Biochemist: The target is a PIN domain-containing protein: MRKVLLDTNFLLVPYQFKVDIFTQVEELLEQAHAFIVPSGVIRELENLAKGKGKEGAAARFGIKLIRHHNPEKVESSGNVDDWILSYAKETGAIVATNDRKLRVKLKKNNVKVISLLSRSRVGVV

The starting minibinder is: NEIEEIERIFERIFERLEGAKSDEFFPIALAIISILAARMLRRAEESGASEERRRRVRRFFRRMRRRAFEMYYRIFEREEEEEEEEEEEEQ

Co-folded model of the target and the binder:
Amino acid sequence: MRKVLLDTNFLLVPYQFKVDIFTQVEELLEQAHAFIVPSGVIRELENLAKGKGKEGAAARFGIKLIRHHNPEKVESSGNVDDWILSYAKETGAIVATNDRKLRVKLKKNNVKVISLLSRSRVGVV
Amino acid sequence: NEIEEIERIFERIFERLEGAKSDEFFPIALAIISILAARMLRRAEESGASEERRRRVRRFFRRMRRRAFEMYYRIFEREEEEEEEEEEEEQ
Repeated sequence: MRKVLLDTNFLLVPYQFKVDIFTQVEELLEQAHAFIVPSGVIRELENLAKGKGKEGAAARFGIKLIRHHNPEKVESSGNVDDWILSYAKETGAIVATNDRKLRVKLKKNNVKVISLLSRSRVGVV
Repeated sequence: NEIEEIERIFERIFERLEGAKSDEFFPIALAIISILAARMLRRAEESGASEERRRRVRRFFRRMRRRAFEMYYRIFEREEEEEEEEEEEEQ
């Protein structure tokens, strides 16, 4: 079963762009998959959720989506980006992220990446 | 046909849940969609349905998930605006 790891900035997309990332990733992948959310990503979302404005709302919405979809939660430590790279290299997980610097590192290590491609679509990059 | 009947059922459910809180609406909608999708796909497989028929069923349920997400988004936005107004009134 293929794992799809969700990064903080990707989990803000549903509110920011009105895009159901869970359904779109399912459409994109033609095989069974499971979503993974690292504990560091959850903590980042919780911190953002304290703020006023659209980013705070996007974080609160993302947290609600995590509750409803109930993805596998994995304990992470240290720098979140470094942890994500190490985890993906060891497990072969796909990483869903919009962070350009992280994406470059992931691709150099032959990790498959899903990102927001347009205002309404996610895809493999 | 079965798809049209299920669609009418979803429309009635969505109408009745429009007044619900976002945290109540979306888990119920997702659960119903998932249960019905699994049941329909299982029956299609047992009856030897064509791959075209199975793809049509999957597309239908993806459309239902998209509609549930859109309603959820509207309900959530309404709740965020109401909470903001309440905070301003208390200050």

Structural biologist: Every structure and binding outcome here is predicted, not measured.

Biochemist: Binder E77, on helix 3, rests against target Y15. Should I expect E77→K to leave binding intact, or change it?

Structural biologist: Change it for the better, by prediction, so this mutant becomes the reference. K77 only grazes target Y15, while binder E70 gains contact with target K18 and binder F76 leaves target A57. These shifts don't clearly explain the gain.

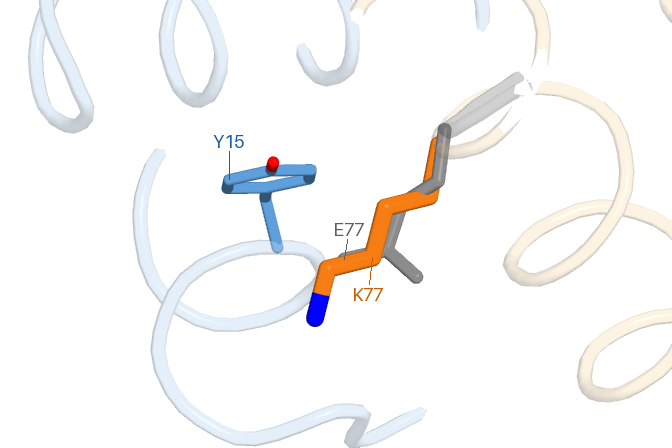
E77→K beside target Y15, with the old side chain gray, the new one orange and the target blue. Dashes in these pictures mark polar contacts in a single prediction; the text counts only contacts that most of the models share.

Biochemist: Binder F69 nestles among target P14, K18, V19, D20 and F61, and binder E80 forms a salt bridge with target R60. Does binding survive F69→Q/E80→V intact?

Structural biologist: No, predicted binding weakens sharply. The mutant cannot be placed reliably, so its contacts are unknown. Losing both an aromatic anchor and a charge pair may be too much.

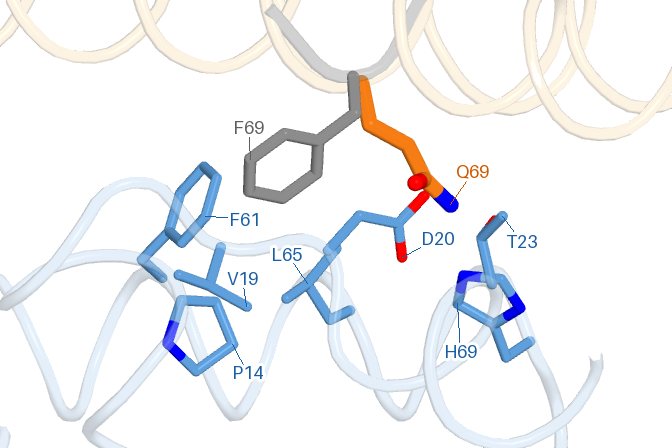
F69→Q overlaid on the reference pose, near target P14, V19, D20 and F61.

Biochemist: Binder R65 hydrogen-bonds to target T23 and pairs with E26. Binder Y73 lies against target Y15, K18 and F61, bonding to Y15's backbone. In which direction does R65→M/Y73→E push binding?

Structural biologist: Steeply downward, in the prediction. M65 merely brushes target D20 and T23, and E73 keeps only target F61. A carboxylate probably suits that aromatic patch poorly, though the two effects aren't separated.

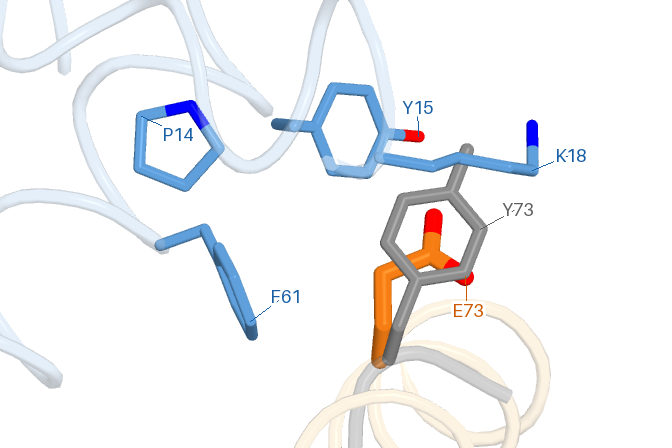
Y73→E with target P14, Y15, K18 and F61.

Biochemist: I'm planning R65→K alone, at the residue engaging target T23 and E26. What happens to binding?

Structural biologist: Predicted binding stays about level, and the reference stands. Lysine loses the bond to target T23 but keeps the E26 salt bridge, suggesting that hydrogen bond is dispensable.

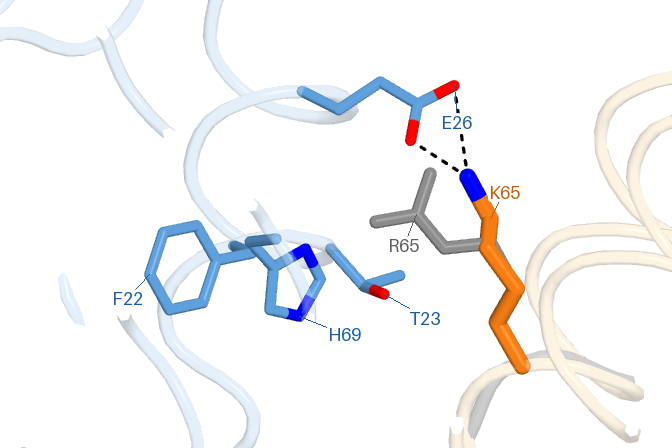
R65→K near target T23 and E26.

Biochemist: Binder F26, on helix 2, leans on target L65 and H68, while binder Y73 covers target Y15, K18 and F61. Would F26→S/Y73→L bind less well than the reference?

Structural biologist: Yes, less well, as modelled. S26 hardly reaches target H68, and L73 keeps its three neighbours without the backbone bond. Reduced aromatic surface is a plausible cause, at either position or both.

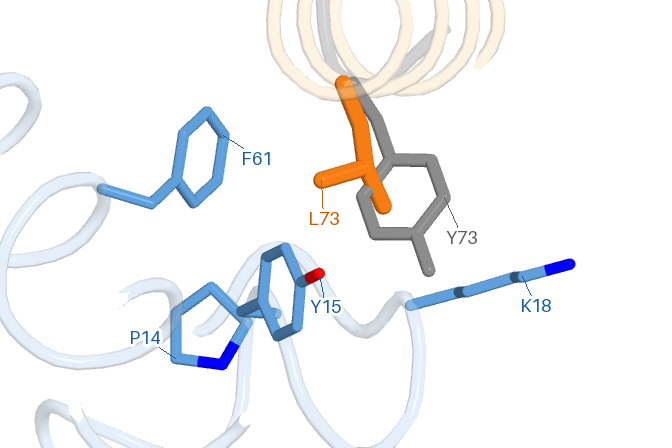
Y73→L among target Y15, K18 and F61.

Biochemist: Would you expect F69→S, removing the ring from target P14, K18, V19, D20 and F61, to loosen the binder's hold?

Structural biologist: Yes, the predicted hold loosens greatly. Serine retains only target D20, with a hydrogen bond, and binder R65 and Y73 lose their bonds to target T23 and Y15. One small polar contact apparently cannot replace the ring's broad packing.

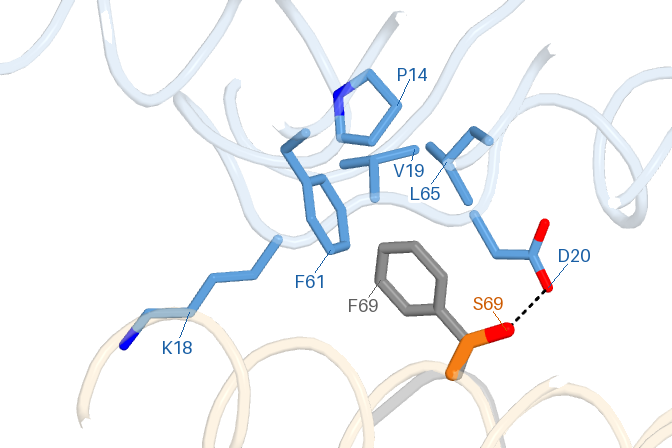
F69→S with target P14, K18, V19, D20 and F61.

Biochemist: Binder Y73 bonds to the backbone of target Y15, a residue binder K77 just skims. Should I expect Y73→F/K77→E to leave binding intact, or change it?

Structural biologist: Change it for the worse, the prediction says. F73 keeps the packing but lacks the bonding hydroxyl, while E77 touches and hydrogen-bonds to target Y15. Undoing the favourable E77→K could explain the decline, so the hydroxyl's value is uncertain.

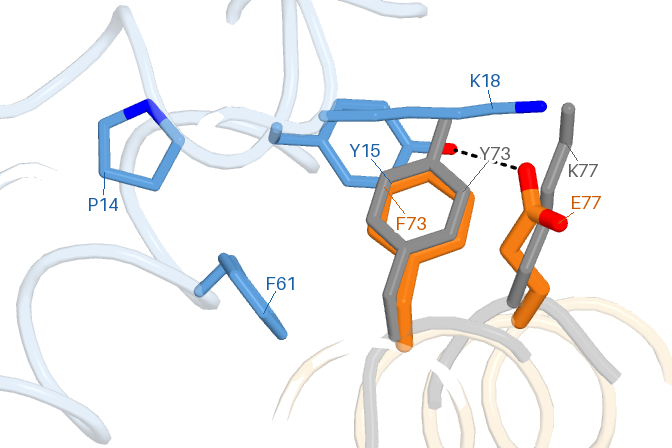
Y73→F/K77→E beside target Y15, K18 and F61.

Biochemist: Does binding survive R65→A intact, given that arginine's links to target T23 and E26?

Structural biologist: Yes, it is predicted to remain essentially intact, and the reference stays. Alanine scarcely touches target D20 and T23, while binder L30 gains target H68 and H69. The arginine's links may add little, as is common where water competes for polar groups.

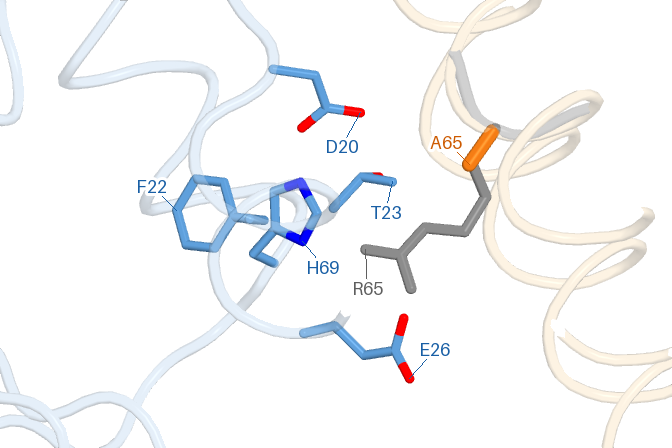
R65→A near target D20, T23 and E26.

Biochemist: Binder R62 lies against target T23 and E27. In which direction does R62→N push binding?

Structural biologist: Nowhere much, as computed, so it isn't kept. Asparagine retains both neighbours, although binder R65 loses its polar links and binder Y73 its backbone bond. Those interactions seem expendable here.

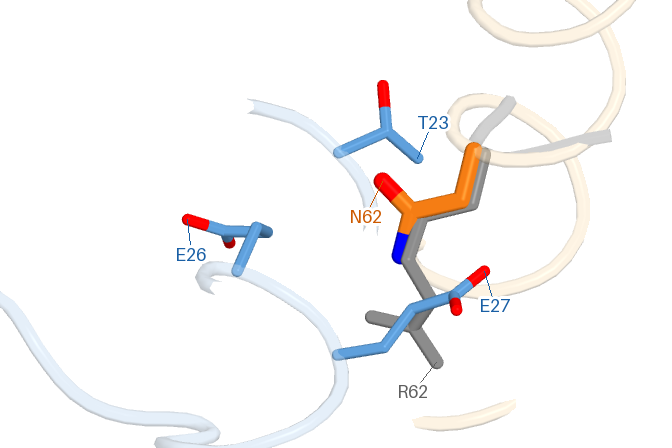
R62→N with target T23, E26 and E27.

Biochemist: I'm planning R65→Q/E80→I, replacing the residues that pair with target E26 and R60, respectively. What happens to binding?

Structural biologist: Predicted binding decreases. Both salt bridges give way to glancing contacts. Since binder position 65 tolerates alanine, I suspect the lost pairing with target R60, though E80→I isn't examined alone.

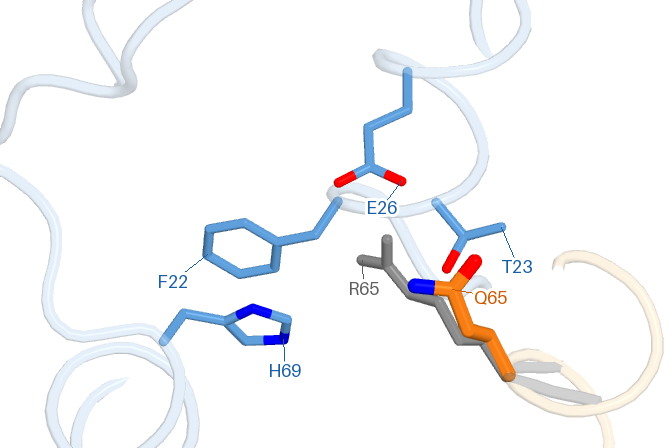
R65→Q beside target T23 and E26.

Biochemist: Binder F69 spans target P14, K18, V19, D20 and F61. Would the F69→M mutant bind less well than the reference?

Structural biologist: Yes, it is expected to. Methionine keeps target D20 and F61 and adds L65, but loses P14, K18 and V19. Hydrophobicity alone seems insufficient, perhaps because a flexible chain fills this site less fully than a flat ring.

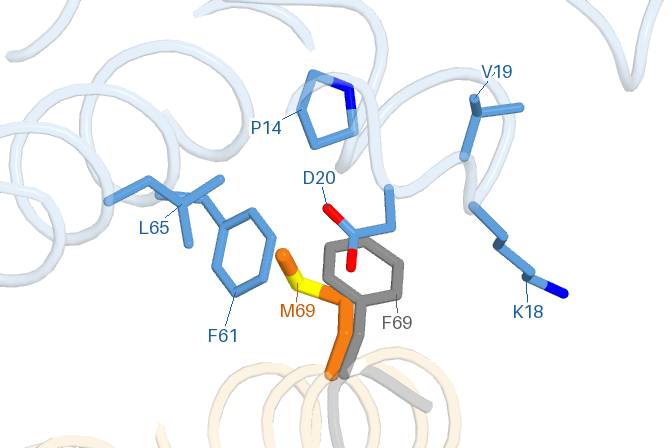
F69→M among target P14, V19, D20, F61 and L65.

Biochemist: On helix 2, binder P27 sits against target H68, and binder L30 lightly touches target H68 and H69. Would you expect P27→N/L30→F to loosen the hold?

Structural biologist: No, the modelled hold is about unchanged, and the reference remains. N27 hydrogen-bonds to target H68, F30 grazes target D20, and binder F26 trades target L65 for H69. Gains and losses may cancel.

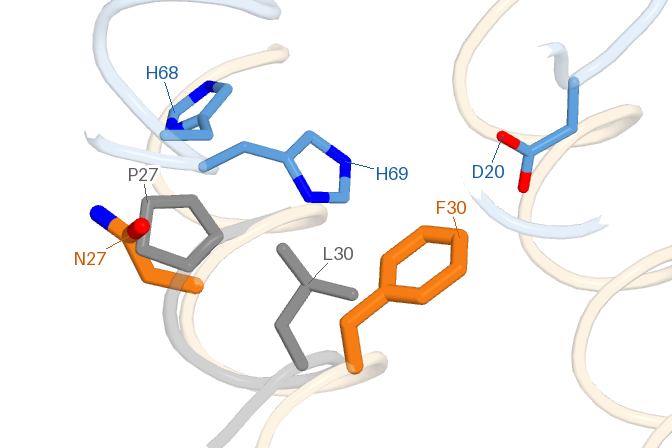
P27→N/L30→F with target D20, H68 and H69.

Biochemist: Should I expect F69→W, enlarging the ring against target P14, K18, V19, D20 and F61, to leave binding intact, or change it?

Structural biologist: Predicted binding changes for the worse. Tryptophan keeps all but target K18, while binder F26 loses target L65 and binder R62 loses target T23. The extra bulk may disturb the fit. With serine and methionine also poorer, the site appears matched to phenylalanine.

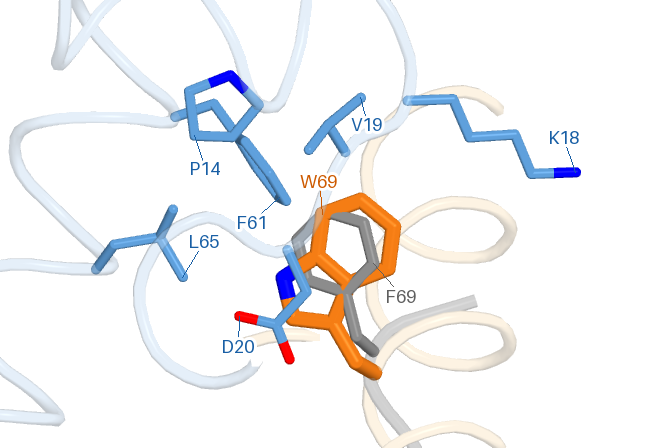
F69→W among target P14, K18, V19, D20 and F61.

Biochemist: Binder Y72 contacts target F61, L65 and H68, hydrogen-bonding to the histidine. Binder F76 meets target Y15, R60, F61 and K64. Does binding survive Y72→F/F76→K intact?

Structural biologist: No, it weakens severely in the prediction, and no dependable bound arrangement emerges. Replacing a ring with positive charge beside target R60 and K64 is the likelier culprit, but neither substitution is isolated.

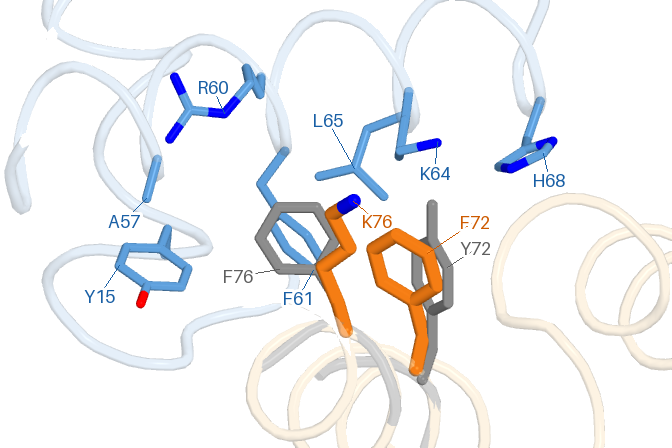
Y72→F/F76→K overlaid on the reference pose, near target Y15, R60, F61, K64 and H68.

Biochemist: Binder F26 and Y72 both touch target L65 and H68, and the latter also reaches target F61. In which direction does F26→Y/Y72→L push binding?

Structural biologist: Upward, by prediction, making this the new reference. Y26 keeps its neighbours and adds packing and a hydrogen bond with target H69. L72 touches only target F61. Binder D23 now bonds to target H68, though binder Y73 loses its backbone bond. The smaller leucine may let helix 2 settle better, but the credit belongs to the pair.

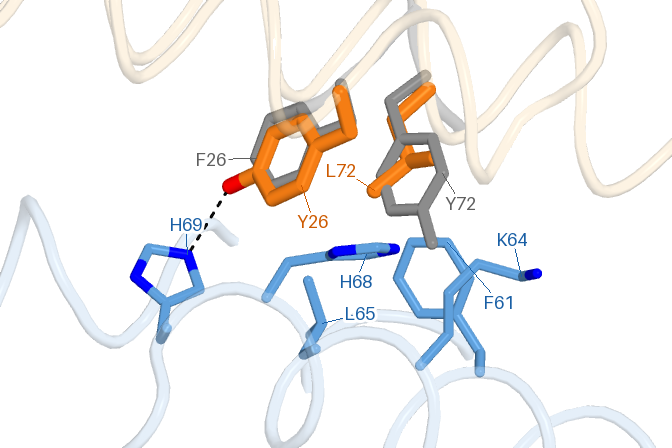
F26→Y/Y72→L with target F61, L65, H68 and H69.

Biochemist: I'm planning L72→Q/E80→L, where the leucine touches target F61 and the glutamate pairs with target R60. What happens to binding?

Structural biologist: Computed binding decreases. Q72 still meets target F61, while L80 rests on target Y15 and the salt bridge disappears. That loss, or a polar amide beside the target's ring, could be responsible.

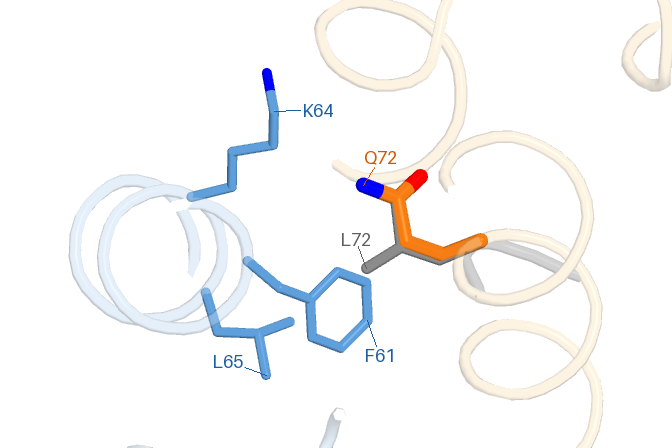
L72→Q near target F61, K64 and L65.

Biochemist: Binder R65 still engages target T23 and E26. Would R65→K on this background bind less well than the reference?

Structural biologist: No, about as well, as predicted, so arginine stays. Lysine again keeps just the salt bridge to target E26, consistent with a tolerant position.

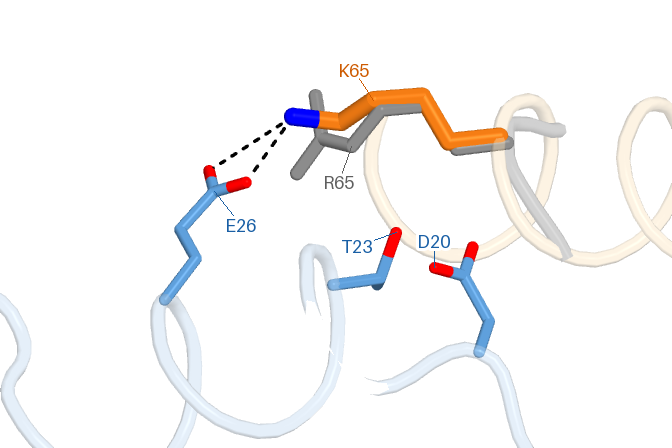
R65→K with target D20, T23 and E26.

Biochemist: Which design is best overall?

Structural biologist: The one carrying F26→Y/Y72→L/E77→K, predicted to bind far better than the start, with a confidently modelled interface: NEIEEIERIFERIFERLEGAKSDEFYPIALAIISILAARMLRRAEESGASEERRRRVRRFFRRMRRRAFEMLYRIFKREEEEEEEEEEEEQ

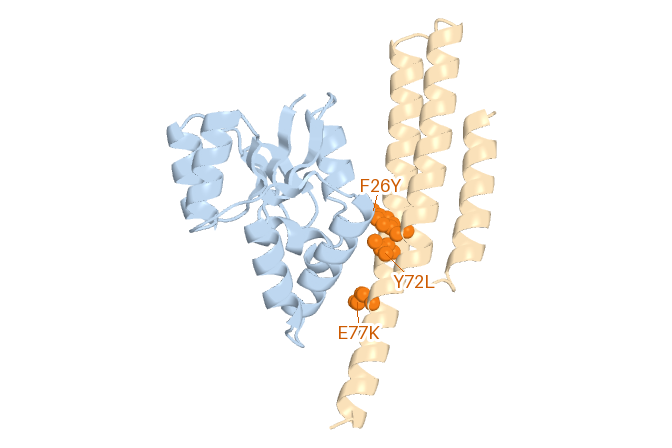
The final complex, with the target pale blue, the binder pale orange and side chains differing from the start as orange spheres.

Biochemist: What does this target want from a binder?

Structural biologist: The predictions favour a nonpolar face on helix 3, with binder F69, L72, Y73 and F76 surrounding target F61. The clearest preference is phenylalanine at 69. Rings at 73 and 76, which also meet target Y15, look valuable, though that evidence comes from double mutants.

Around this core, they favour binder Y26 against target H68 and H69 when paired with binder L72, lysine over glutamate at 77, and probably glutamate at 80 opposite target R60. Binder positions 62 and 65, and 27 and 30 together, tolerate the substitutions tried. The predictions argue against shrinking or enlarging F69 and, less certainly, against putting charge at 73 or 76 or a hydrophobic residue at 80.